The target is a bacterial Holliday junction resolvase.

Target sequence: MVRAFTVPGEPKGKGRPRFNPMNPAAHPRTPEATLVYENLIGWEYRRQCKGGFPEKVPVRMQIKAYYTIPASASKKRKQMMANGEERPTKKPDIDNVVKVYADALNHLAYHDDSQVVSITCEKYYSEEPRVEVILSDTEEEL

Starting minibinder: NEDEDDLELIKILLQFMKLEIEEAREEIEEAKNAGDEEEVEDIKDEAAETLTFYAKRVRETLRRMRRRRQ

Modelled complex:
Amino acid sequence: MVRAFTVPGEPKGKGRPRFNPMNPAAHPRTPEATLVYENLIGWEYRRQCKGGFPEKVPVRMQIKAYYTIPASASKKRKQMMANGEERPTKKPDIDNVVKVYADALNHLAYHDDSQVVSITCEKYYSEEPRVEVILSDTEEEL
Amino acid sequence: NEDEDDLELIKILLQFMKLEIEEAREEIEEAKNAGDEEEVEDIKDEAAETLTFYAKRVRETLRRMRRRRQ
């Protein structure tokens, strides 16, 4: 089974939990922006995919994050960005993108994110910023 | 139903736009305090593109809902 969806817009990542300096014993909190972005991911998944993978089934996740090409870049640089010769080295970092997507799909695409046994994530530039996600339950490319 | 899904999307997009504005303001203030005027302009440009993108999506969603009511 293969499930694929796209989240339009600039890639976002899991924000670092914030400590309350007025109360250091307080639990760290996920930034509000991260929670709202997770809701957007879930909304796109529910719209573009039906159901999820059964409990205990190993799931593979492939993510391609397409970042905005800066308007200030030269024409030559923009072309190198669009054709994949120049890759983004700016935030959000790949690990934070993976984290927010894996967390957002918990209880939607899979019962528990411990089911995800393989993750790949690549950064690209594009004239159409977005995040493309492919989920599958097989190691074979079919 | 489709109207409820579209209303949920609009709510999410509006919340995201509000938070993007707040984040951009904070980043601009930090860049100004660091004396990095080029960074300030880059932040403004990126925020404007992001907000334009989500505002367009809100408008398209509202148009879709309006067409279903006719």
């Amino acid at each position: 089974m293969v499930r694929a969806f796209t989240v339009p817009g600039e890639p976002k990542g899991k924000g670092r939990p914030r400590f309350n300096p007025m109360n250091p014993a307080a639990h760290p909190r996920t930034p509000e922006a991260t929670l709202v972005y997770e809701n957007l991911i879930g909304w796109e998944y529910r719209r573009q995919c039906k159901g999820g993978f059964p409990e205990k089934v190993p799931v593979r996740m492939q993510i391609k994050a397409y970042y905005t090409i800066p308007a200030s870049a030269s024409k030559k640089r923009k072309q190198m960005m669009a054709n994949g010769e120049e890759r983004p080295t700016k935030k959000p970092d790949i690990d934070n993108v993976v984290k927010v997507y894996a967390d957002a799909l918990n209880h939607l695409a899979y019962h528990d994110d411990s089911q995800v046994v393989s993750i790949t994530c690549e950064k690209y530039y594009s004239e159409e910023p977005r995040v493309e996600v492919i989920l599958s339950d097989t190691e074979e490319e079919l | 139903n489709e109207d409820e899904d579209d209303l949920e999307l609009i709510k999410i997009l509006l919340q995201f736009m509000k938070l993007e504005i707040e984040e951009a303001r904070e980043e601009i203030e930090e860049a100004k305090n660091a004396g990095d005027e080029e960074e300030v302009e880059d932040i403004k440009d990126e925020a404007a593109e992001t907000l334009t993108f989500y505002a367009k999506r809100v408008r398209e969603t509202l148009r879709r809902m309006r067409r279903r009511r006719q």

All structures here are computed, and the effect of each sequence change is inferred from a prediction of the interface rather than measured.

## Variant 1: Glu20

E20D, in the binder's first helix, is predicted to be deleterious. Glu20 forms a salt bridge with target Lys12, and so does the shorter aspartate, so the contacts do not explain the loss. The starting design remains the incumbent.

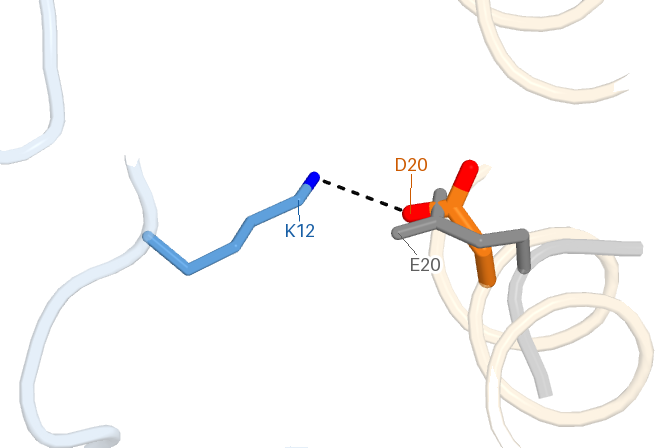
E20D beside target Lys12, with the old side chain gray, the new one orange and the target's residues blue. Each close-up shows one of several predicted models, with close polar atoms joined by dashes; the discussion ignores those that don't recur across predictions.

## Variant 2: Glu8 and Leu9

Together, E8M and L9I are predicted to be strongly deleterious. In the incumbent, both binder residues lie against target Trp43, and Glu8 also pairs with target Arg46. The variant cannot be placed reliably on the target. Losing the charge or moving the side-chain branch closer to the backbone could each be responsible.

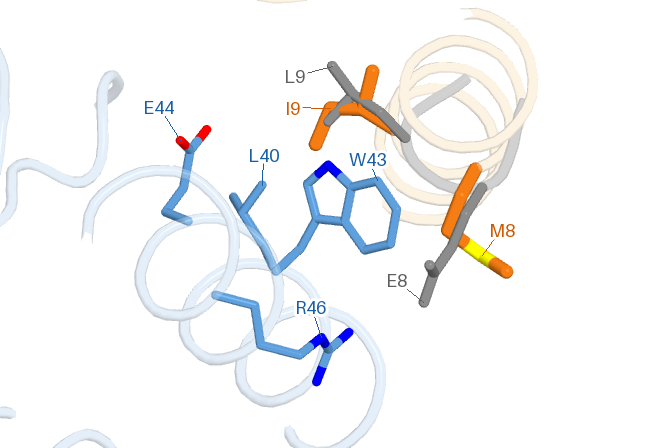
L9I and E8M with target Leu40, Trp43, Glu44 and Arg46.

## Variant 3: Leu9, Asp42 and Arg57

The combination of L9N, D42N and R57K is predicted to be highly deleterious, and again no dependable binding mode emerges. Asparagine puts a polar amide where leucine covered target Trp43. In the second helix, binder Arg57 had rested on target Pro8 and paired with Glu44, while binder Asp42 only grazed target Ser72. The three effects cannot be separated.

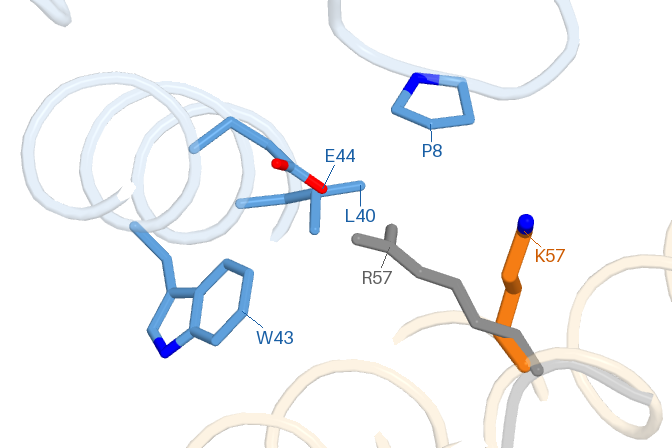
R57K, with the variant laid onto the earlier design's pose, near target Pro8, Leu40, Trp43 and Glu44.

## Variant 4: Leu9

L9D alone is predicted to be severely deleterious. The binder's position on the target becomes uncertain, so a change at this one site is enough to unsettle the complex. A short, charged carboxylate is presumably a poor substitute for leucine against the ring of target Trp43.

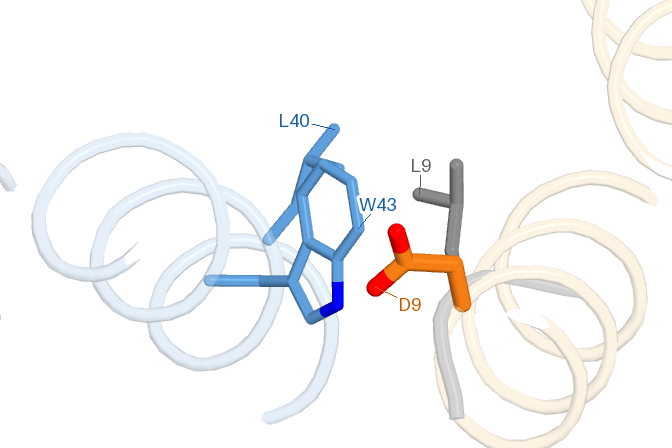
L9D, with the variant laid onto the earlier design's pose, near target Leu40 and Trp43.

## Variant 5: Glu20

E20L is predicted to be beneficial. This is surprising, since the salt bridge to target Lys12 disappears and the leucine finds no consistent partner in this model. Exposed salt bridges often contribute little, and leucine favors a helix more than aspartate or glutamate does, but the contacts themselves give no reason for the gain. This variant becomes the incumbent.

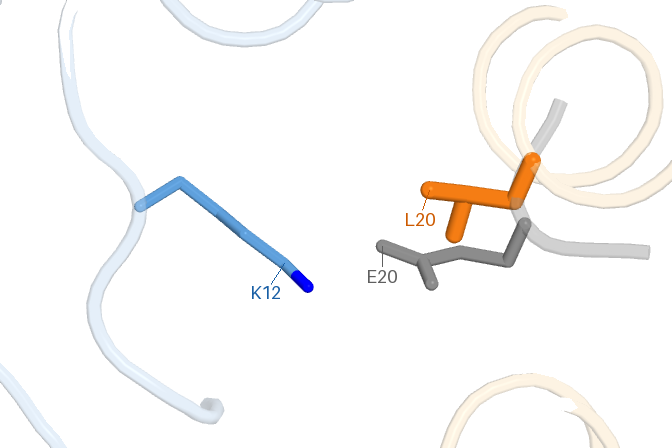
E20L beside target Lys12.

## Variant 6: Leu9, Phe16 and Glu49

For L9S, F16Y and E49D together, the predicted effect is strongly deleterious. No reliable complex is obtained. Serine removes most of the side chain that met target Trp43, and tyrosine adds a hydroxyl to a ring that sat against target Lys12, Val36 and Tyr37. Binder Glu49 only brushed target Thr68. The Leu9 replacement could suffice, so we learn little about the other two.

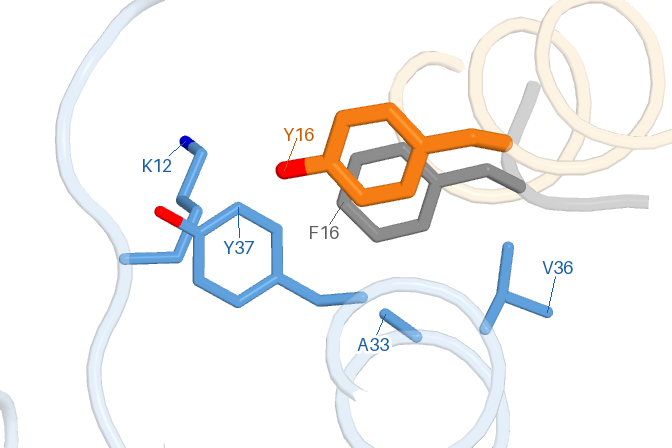
F16Y with target Lys12, Ala33, Val36 and Tyr37.

## Variant 7: Glu27

E27D is predicted to be neutral. Neither acid makes lasting contact with the target from this position in the first helix, and the charge is unchanged. The incumbent keeps Glu27.

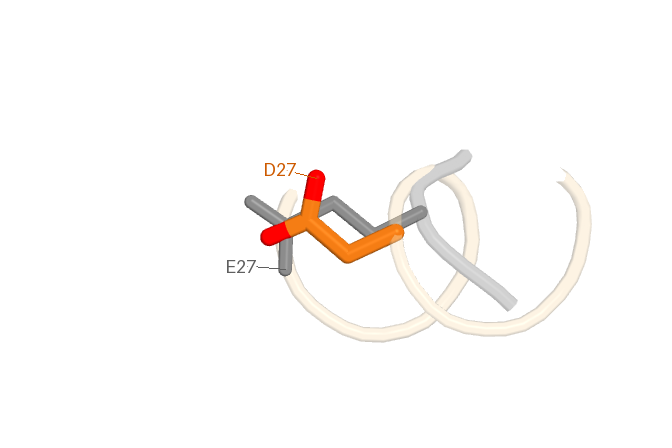
E27D, with no target residue close enough to be drawn.

## Variant 8: Leu19 and Tyr54

Pairing L19I with Y54F is predicted to be highly deleterious. Yet Ile19 meets the same target residues as leucine: Glu32, Ala33 and Val36. Phe54 settles against target Leu40, whereas tyrosine lightly touched that residue and the Pro8 to Glu10 stretch. These contacts do not account for so large a loss. Isoleucine's beta branch may fit poorly between the helices, but neither replacement is isolated.

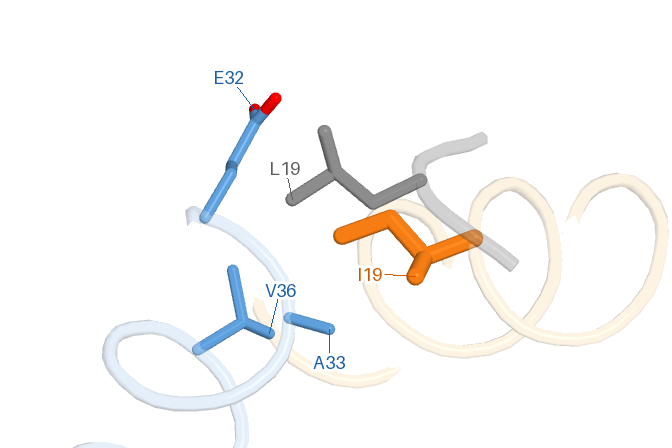
L19I with target Glu32, Ala33 and Val36.

## Variant 9: Leu9, Glu23 and Phe53

L9M, E23Q and F53I are predicted to be strongly deleterious as a set. Met9 still reaches target Trp43, and Gln23 skims target Lys12, but Ile53 only grazes the target's Pro8 and Gly9, where phenylalanine packed.

The interface also shifts. Binder Glu46 gains a salt bridge with target Lys90, and binder Thr50 engages target Gly9 and Glu10. Meanwhile, binder Asp5 loses its backbone hydrogen bond to Trp43, and binder Glu8 loses Arg46. The new contacts apparently do not compensate.

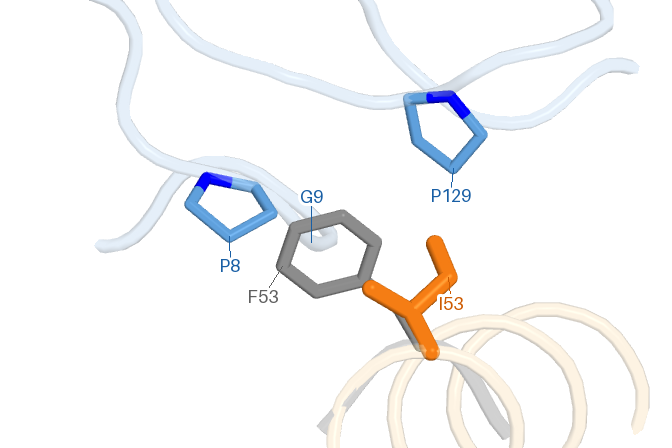
F53I, with the old binder laid onto the new pose, near target Pro8, Gly9 and Pro129.

## Variant 10: Leu9

The single replacement L9F is predicted to be severely deleterious. Although phenylalanine is hydrophobic, the binder no longer docks convincingly. Taken with L9D, this suggests that the site beside target Trp43 needs leucine's size and shape as well as its nonpolar character.

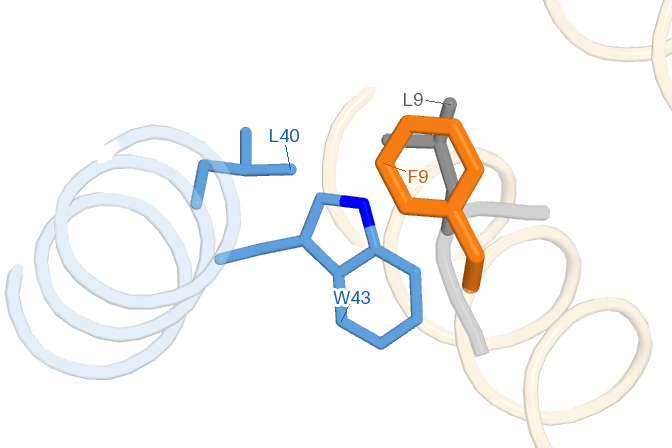
L9F with target Leu40 and Trp43.

## Variant 11: Phe53

On its own, F53Q is predicted to be deleterious. Glutamine hydrogen-bonds to target Thr68 and the backbone of Glu10, and lies against Pro129, but gives up the packing on Pro8 and Gly9. A flat ring probably covers that proline and glycine surface well enough to outweigh the polar contacts.

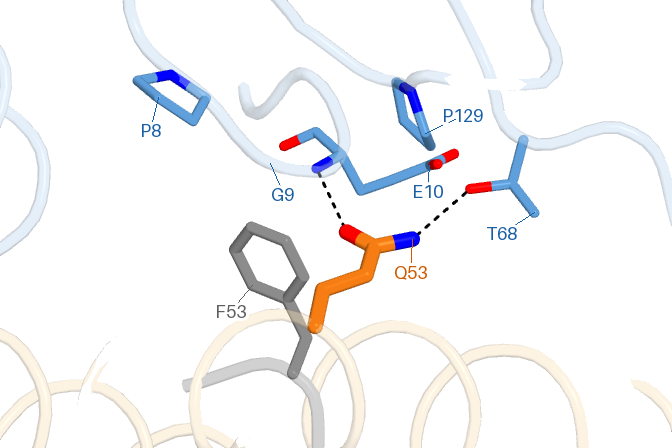
F53Q with target Pro8, Gly9, Glu10, Thr68 and Pro129.

## Variant 12: Gln15 and Leu62

Q15K with L62K is predicted to be beneficial. Lys15 keeps glutamine's contact with target Val36 and adds packing and a salt bridge with target Glu32. Lysine suits such a site, having a nonpolar stem and a charged tip. Position 62, in the second helix, stays clear of the target, so Lys15 is the likelier contributor, though it is not tested alone. Both replacements enter the incumbent.

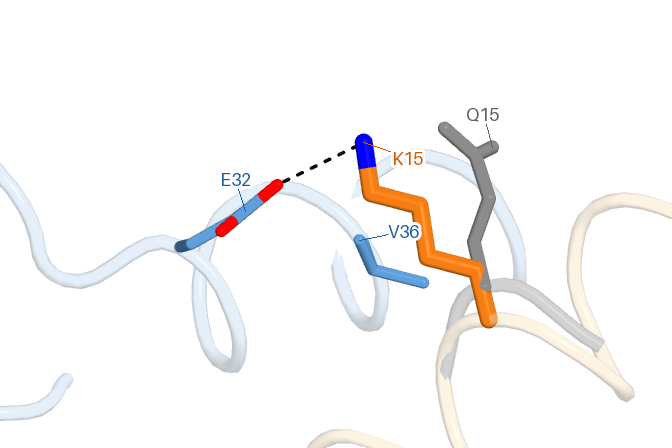
Q15K with target Glu32 and Val36.

## Variant 13: Asp5 and Lys15

The predicted effect of D5L and K15Q is neutral. Leu5 retains the backbone hydrogen bond to target Trp43 and adds packing on Trp43 and Arg47, while binder Phe16 picks up target Ala33. Returning to Gln15 forfeits the interaction with target Glu32. A gain and a loss may be cancelling, and the incumbent stands.

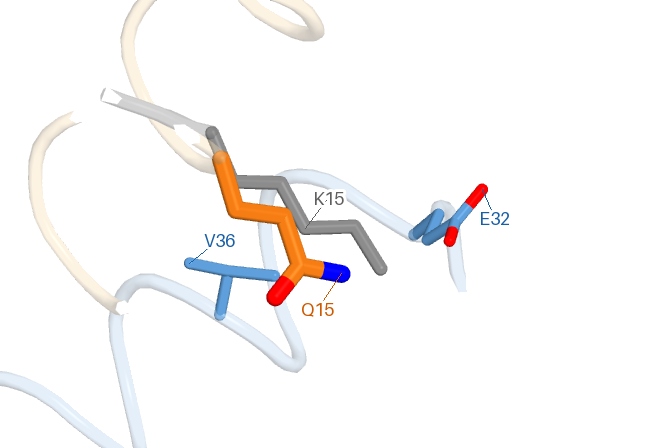
K15Q with target Glu32 and Val36.

## Variant 14: Asp5, Leu19 and Glu27

Combining D5M, L19A and E27D is predicted to be beneficial. Met5 keeps the backbone hydrogen bond and lays its flexible side chain along target Trp43, Arg46 and Arg47. The smaller Ala19 releases target Val36 but stays against Glu32 and Ala33.

Further along the helix, binder Asp27 and Glu26 now pair with target Arg18, and binder Glu23 with target Lys12. Binder Phe16 gains target Ala33, and binder Glu46 is no longer close to the like-charged target Glu10. Binder Lys15 packs less against Glu32 but keeps its salt bridge.

Alanine may let the helix settle closer, which could explain why Asp27 finds a partner it lacked before. No single replacement can take the credit, and all three are carried forward.

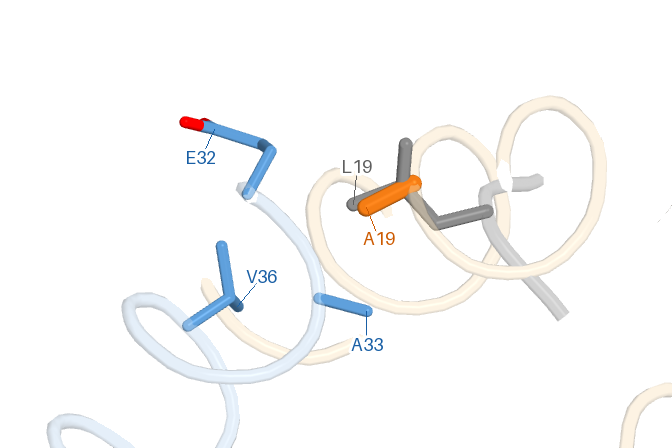
L19A with target Glu32, Ala33 and Val36.

## Variant 15: Leu20, Glu49 and Tyr54

L20F, E49I and Y54F are together predicted to be neutral. In the incumbent, Leu20 now rests on target Lys12, which phenylalanine only brushes. Ile49 packs against target Glu10 and Thr68, and Phe54 against Leu40. Binder Asp27 and Glu30 gain salt bridges with target Arg16, but binder Glu23 trades Lys12 for packing on Arg18, and Met5 leaves Arg46.

The incumbent is retained. Since Phe54 is tolerated here, Ile19 becomes the likelier cause of the loss in variant 8, although the backgrounds differ.

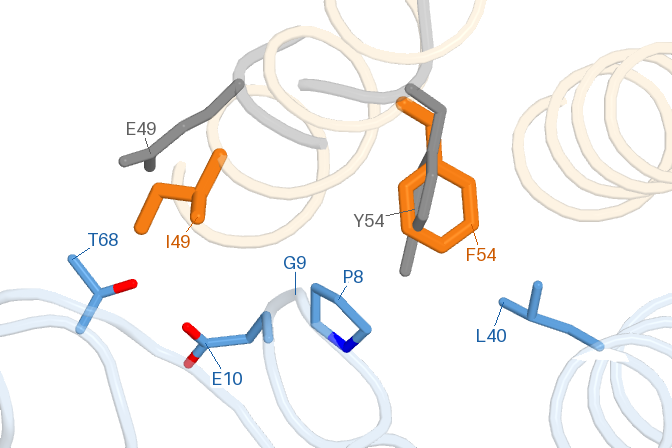
Y54F and E49I with target Pro8, Gly9, Glu10, Leu40 and Thr68.

## Variant 16: Ile12

Shortening the side chain with I12V is predicted to be neutral. Valine keeps target Asn39 and Leu40 but no longer reaches Trp43, perhaps at little cost because binder Met5, Glu8 and Leu9 already cover that ring. Ile12 stays.

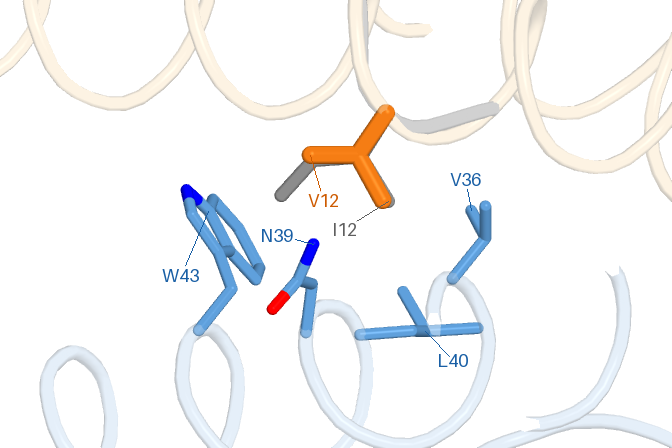
I12V with target Val36, Asn39, Leu40 and Trp43.

## Variant 17: Leu20 and Glu30

L20Y with E30Q is predicted to be neutral. Tyr20 makes only glancing contact with target Lys12 and Ala33, and Gln30 loses glutamate's salt bridge with target Arg18. Binder Glu23 leaves Lys12 to pack on Arg18 and hydrogen-bond to the backbone of target Glu32 and Ala33, while Met5 again loses Arg46. These polar contacts seem fairly interchangeable, and the incumbent is unchanged.

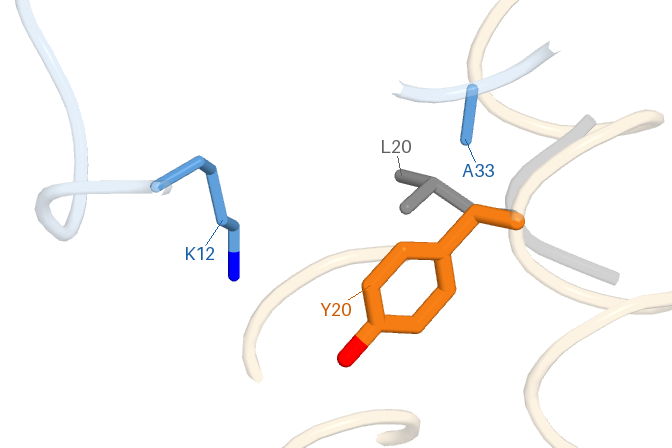
L20Y with target Lys12 and Ala33.

## What the predictions favor

The best design is variant 14, which carries D5M, Q15K, L19A, E20L, E27D and L62K. Its interface is modelled with confidence and is predicted to be far better than the starting one.

Final sequence: NEDEMDLELIKILLKFMKALIEEAREDIEEAKNAGDEEEVEDIKDEAAETLTFYAKRVRETKRRMRRRRQ

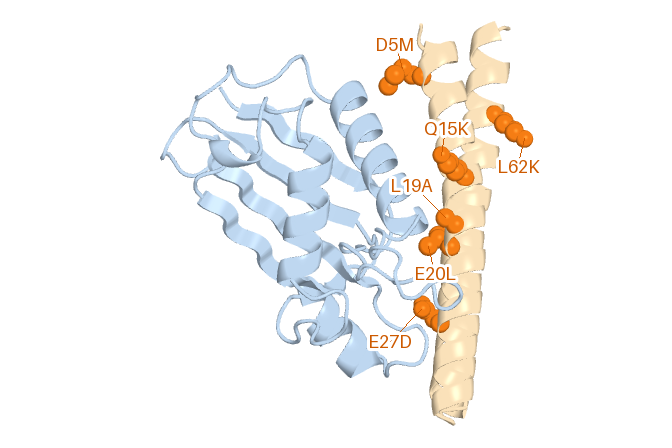
The final complex, with the target pale blue, the binder pale orange and side chains that differ from the start as orange spheres.

The predictions favor a binder helix that covers the target's helical face from Glu32 to Arg47 with well-fitted, mostly nonpolar side chains. Leu9 against target Trp43 is the clearest requirement, since every variant that replaces it fares much worse. Around it, the best design has a long nonpolar residue at position 5, Glu8 paired with target Arg46, Leu13 on target Leu40, and isoleucine at 12, where valine also serves. Phe16 lies against target Val36 and Tyr37. On the second helix, the predictions favor aromatic Phe53 over target Pro8 and Gly9, with Arg57 retained beside target Glu44.

Toward the other end of the first helix, the favored combination is lysine at 15 facing target Glu32, a small residue at 19, leucine rather than an acid at 20, and acidic side chains facing target Lys12 and Arg18. Individual salt bridges there appear negotiable. The changes to avoid are charge or aromatic bulk at 9, exchanging the ring at 53 for hydrogen bonds, and probably a beta-branched residue at 19.